The target is a nicotinamide-nucleotide amidohydrolase family protein from Pseudomonadota: MTFDTRDLARQLGAELLQRHWRVGTAESCTGGMVAAAVTDIAGSSGWFDEGLVTYANSSKERLLQVSATLLSQYGAVSQPVVEAMVAGVLARGADLALATSGVAGPDGGTADKPVGTVWFAWGSTRGIHSEVQYFSGDRQAVRDQATIHALQGALEHLSKSTV

The starting binder is a nanobody, numbered sequentially along its chain: EVQLQASGGGLVQPGGSLRLSCAASGIILSRTLMSWYRQAPGKQREVVATINGRDNTYYQDSVEGRFTISRDMAKNTVYLQMNSLKPEDTAVYFCNAKDYTYGSQEYWGQGTQVTVSS

The target site combines helical residues, including Leu70, Glu83, Ala87, Leu90 and Ala91, with strand residues Ser124 and Ile128 and loops carrying Ser67, Gly93 to Asp95, and Thr125 to Gly127. All structures and outcomes here are computed, and none has been confirmed by experiment. Every replacement is in the binder, and each variant is compared with the parent sequence, the best design up to that point. The starting nanobody has no reliable placement on the target, so its residues begin without assignable contacts.

The first variant changes tyrosine 102 to arginine in CDR3. It underperforms in silico. Trading an aromatic ring for a flexible positive charge leaves the pose unsettled.

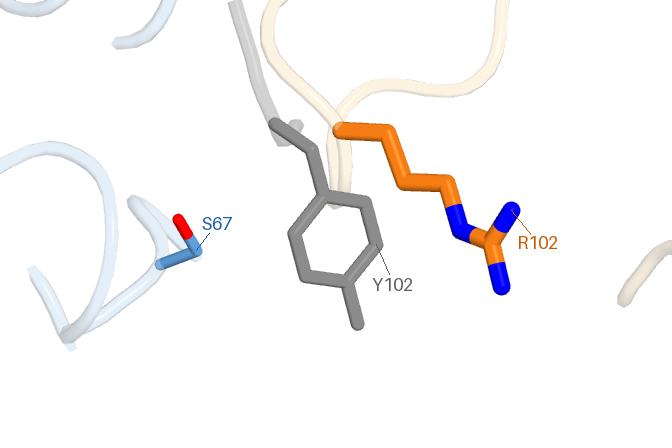
Tyrosine 102 to arginine near target Ser67, with the old side chain gray, the new one orange and target residues blue. These views use one predicted model apiece and draw its polar contacts as dashes; the text goes by what most predictions agree on, which may be fewer bonds.

Arginine 54 to tyrosine in CDR2 is combined with tyrosine 100 to tryptophan and tyrosine 102 to serine in CDR3. The modelled interface deteriorates. The placement is still uncertain, and no single replacement can be blamed.

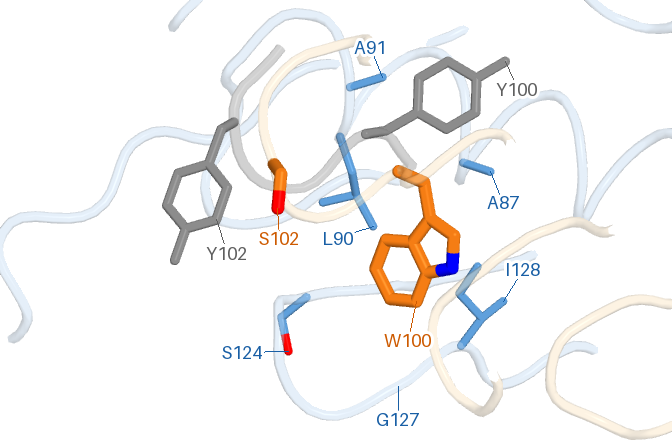
Tyrosine 100 to tryptophan and tyrosine 102 to serine, with the old binder laid onto the new pose, near target Ala87, Leu90 and Ile128.

Tyrosine 100 to asparagine puts a small polar side chain in CDR3. This variant underperforms in silico. Lost aromatic surface may matter, though there are no dependable contacts to show it.

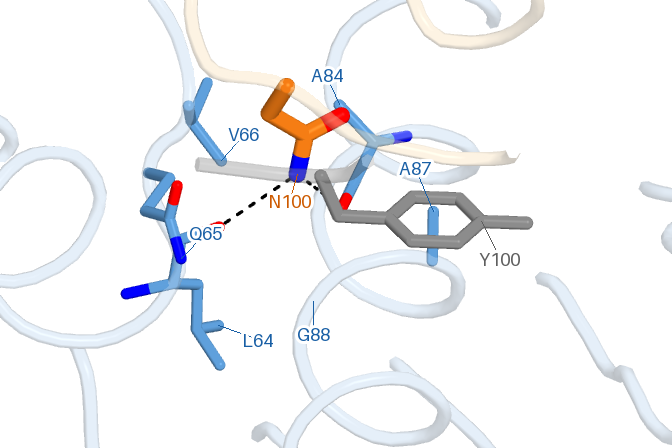
Tyrosine 100 to asparagine, with the old binder laid onto the new pose, near target Gln65, Ala84 and Ala87.

In CDR2, asparagine 56 to leucine exchanges an amide for a hydrocarbon of similar size. The modelled interface deteriorates, and the pose remains too uncertain to say why.

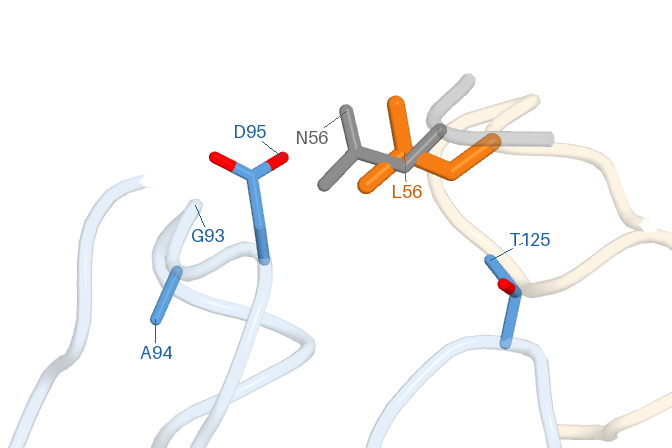
Asparagine 56 to leucine beside target Gly93, Ala94, Asp95 and Thr125.

Another variant pairs tyrosine 100 to arginine with tyrosine 102 to asparagine. It underperforms in silico. With both rings gone, the nanobody again finds no settled position.

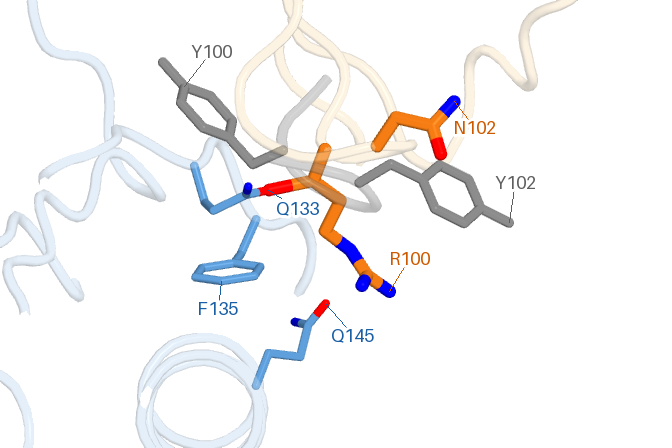
Tyrosine 100 to arginine and tyrosine 102 to asparagine, with the old binder laid onto the new pose, near target Gln133, Phe135 and Gln145.

Asparagine 56 to threonine keeps the position polar but shortens its reach. The modelled interface deteriorates, with no trustworthy contacts to explain it.

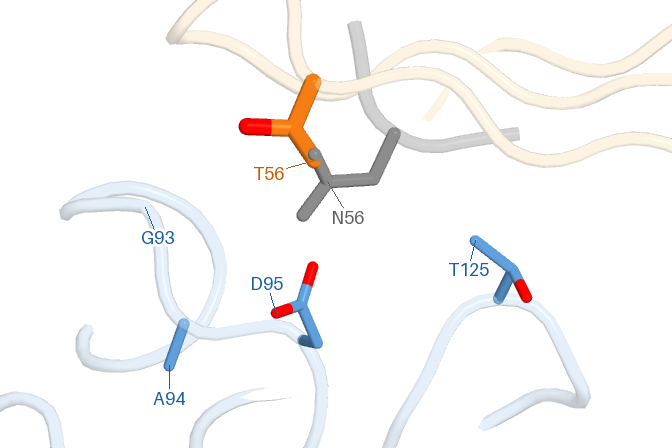
Asparagine 56 to threonine beside target Gly93, Ala94, Asp95 and Thr125.

Tyrosine 100 to tryptophan now appears alone. It outperforms the starting design in silico and becomes the parent sequence. A defined pose emerges, with Trp100 resting against target Glu83 and Ile128. The broad indole probably covers the nonpolar parts of these side chains better than tyrosine, asparagine or arginine can. The earlier setback involving Trp100 therefore seems to stem from the accompanying replacements.

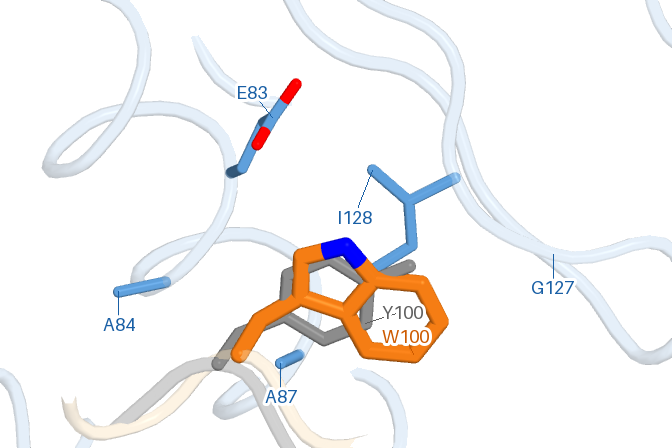
Tyrosine 100 to tryptophan among target Glu83, Ala84, Ala87 and Ile128.

Glycine 53 to tyrosine adds a ring at a CDR2 position with no consistent target contact. The modelled interface deteriorates sharply, and the pose is no longer reliable. The loop, as it stands, may be unable to accommodate the bulk or spare glycine's flexibility.

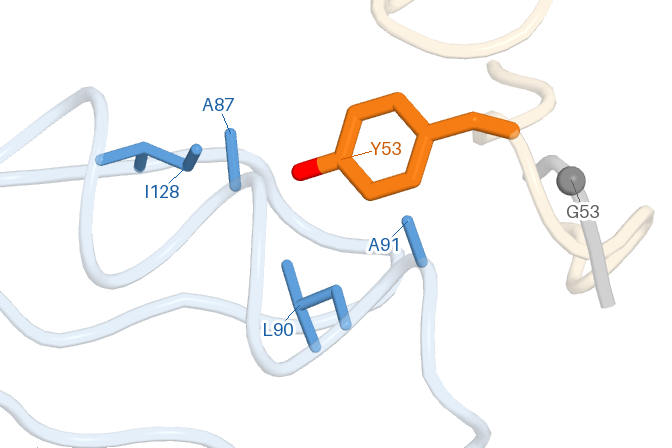
Glycine 53 to tyrosine near target Ala87, Leu90, Ala91 and Ile128.

Glycine 103 to valine alters a CDR3 residue that grazes target Leu70. The variant underperforms badly in silico and loses its defined placement. A branched side chain could crowd the helix or restrict a turn that needs glycine.

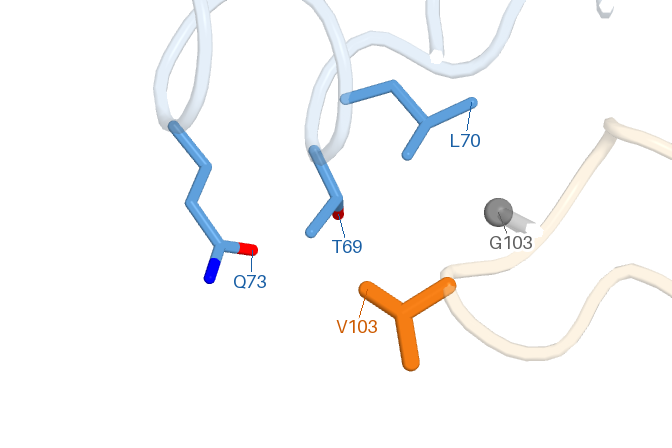
Glycine 103 to valine near target Thr69, Leu70 and Gln73.

Leucine 33 to isoleucine in CDR1 comes with threonine 57 to isoleucine in CDR2. In the parent sequence, Leu33 lies against target Thr125, which Thr57 only brushes. The modelled interface deteriorates markedly. The pose becomes uncertain, and either replacement could have upset the fit around Thr125.

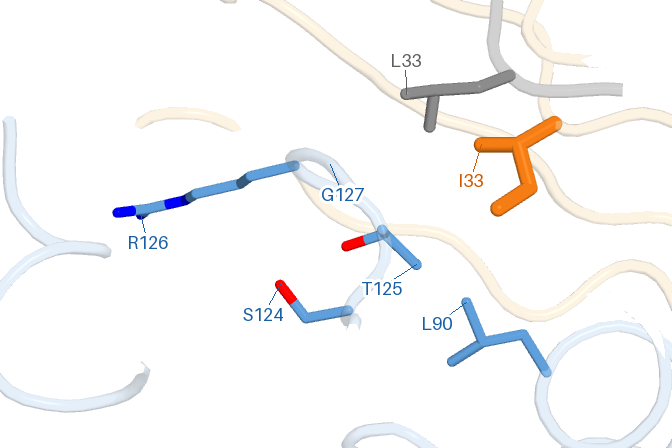
Leucine 33 to isoleucine near target Leu90 and Ser124 to Gly127.

Asparagine 56 to arginine replaces a side chain that hydrogen-bonds to target Asp95. The modelled interface improves, and Arg56 joins Trp100 in the parent sequence. The arginine lies along Asp95 and forms a salt bridge with it. Charge pairing is the likely benefit, something neither leucine nor threonine offers, although those were tried before Trp100 was present.

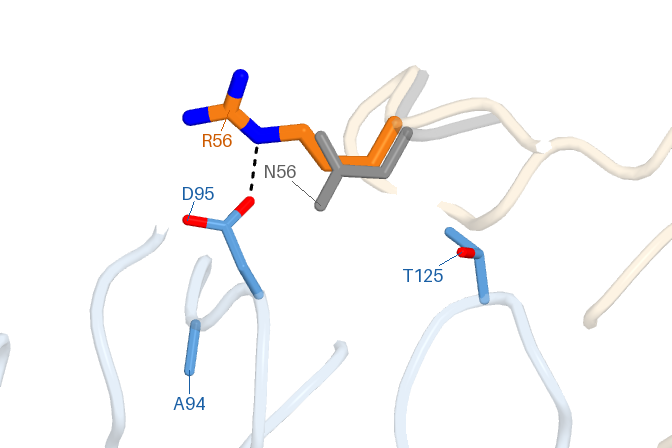
Asparagine 56 to arginine beside target Ala94, Asp95 and Thr125.

Glycine 53 to tyrosine returns, accompanied by glutamate 106 to asparagine in CDR3. Neither original residue holds a steady contact with the target. The pair underperforms by a wide margin in silico. Again there is no dependable pose, so Arg56 and Asn106 are not enough to make the tyrosine tolerable.

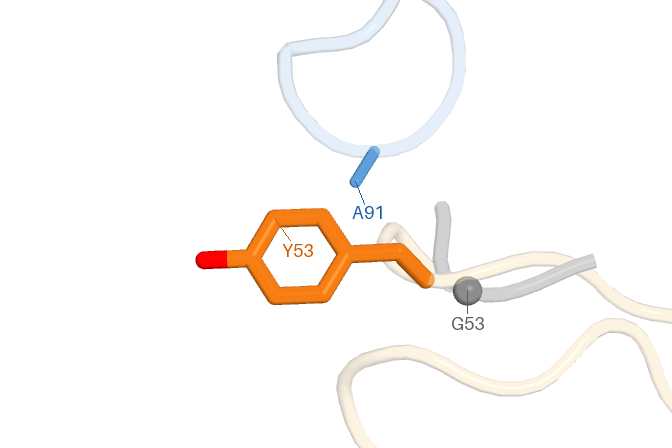
Glycine 53 to tyrosine near target Ala91.

Serine 30 to asparagine in CDR1, threonine 57 to methionine and glycine 103 to alanine are made together. The original residues make only glancing contacts: Ser30 with target Ala91, Thr57 with Thr125, and Gly103 with Leu70 and Pro80. The modelled interface deteriorates severely, leaving the placement uncertain. Each replacement adds bulk at the interface's edge, but their effects cannot be separated.

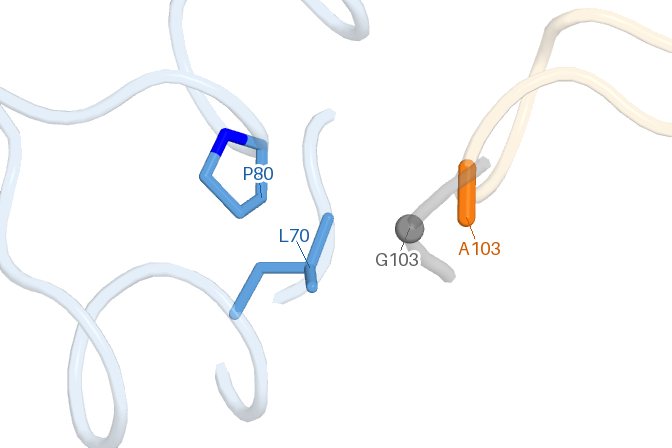
Glycine 103 to alanine near target Leu70 and Pro80.

Asparagine 52 to glycine in CDR2 is combined with glycine 53 to tyrosine and glutamate 106 to asparagine. Of the original residues, only Asn52 has a steady contact, against target Thr125. This variant outperforms the parent sequence in silico, and all three replacements carry forward. Tyr53 settles onto target Ala87, Leu90 and Ala91, where the short alanines leave a nonpolar surface open to a ring. Arg56 also gains a hydrogen bond to the backbone of target Gly93, while Gly52 and Asn106 make no lasting contact. Gly52 is the only difference from the earlier Tyr53 and Asn106 pairing, so it accounts for the reversal, probably by giving the loop room or flexibility to seat the tyrosine. The contribution of Asn106 is unknown.

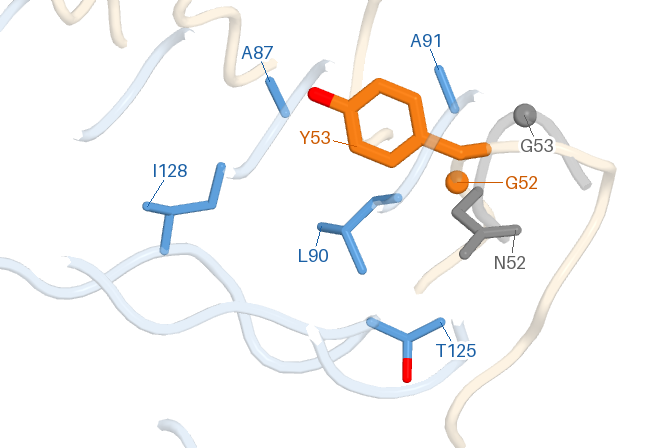
Glycine 53 to tyrosine and asparagine 52 to glycine near target Ala87, Leu90, Ala91 and Thr125.

Leucine 33 to phenylalanine is paired with aspartate 99 to serine in CDR3. Leu33 now rests on target Thr125 and Gly127, whereas Asp99 has no regular partner on the target. The modelled interface improves, and both replacements are kept. Phe33 sits against target Ser124 and Thr125, and Ser99 remains without steady contact. Arg56 loses its packing against Asp95 but keeps the salt bridge. A flat ring may suit the strand and loop, or removing a negative charge beside Trp100 may help; neither is tested alone.

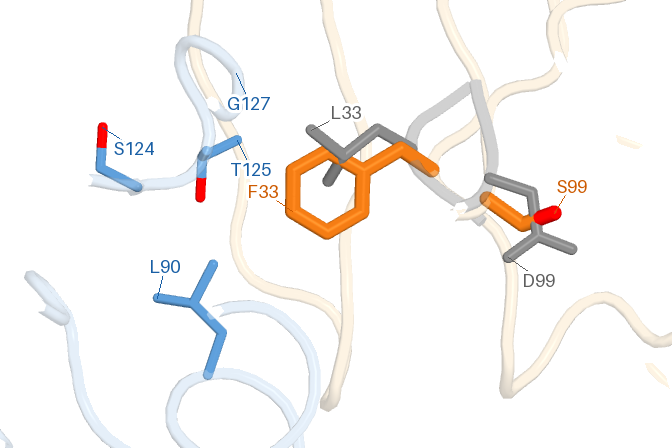
Leucine 33 to phenylalanine and aspartate 99 to serine near target Leu90, Ser124, Thr125 and Gly127.

That variant is the best overall. It far outperforms the starting design in silico and has a confidently predicted interface: EVQLQASGGGLVQPGGSLRLSCAASGIILSRTFMSWYRQAPGKQREVVATIGYRDRTYYQDSVEGRFTISRDMAKNTVYLQMNSLKPEDTAVYFCNAKSWTYGSQNYWGQGTQVTVSS

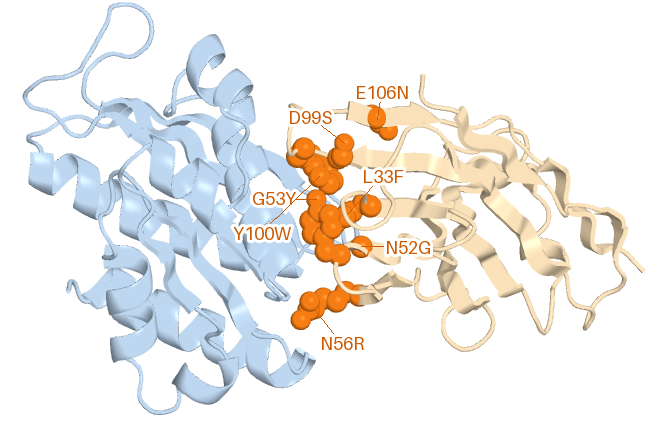
The whole final complex, with the target pale blue, the binder pale orange and side chains that differ from the start as orange spheres.

The predictions favor aromatic coverage of this site, with a charge pair at its edge. Binder position 100 is best served by tryptophan, against target Glu83, Ala87 and Ile128. Position 53 takes tyrosine over target Ala87, Leu90 and Ala91, provided position 52 is glycine. Position 56 favors arginine, which reaches both target Asp95 and the Gly93 backbone. Phe33 covers target Ser124 and Thr125, though its own benefit is unproven. The unchanged binder residues Arg54, Tyr58 and Tyr102 complete the interface, meeting target Gly93, Thr125 and Arg126, and Ser67, respectively.

The predictions disfavor losing the rings at binder positions 100 and 102, leucine or threonine at 56, valine in place of Gly103, and Tyr53 next to Asn52. Larger nonpolar residues at 57 also warrant caution, although they appear only alongside other replacements.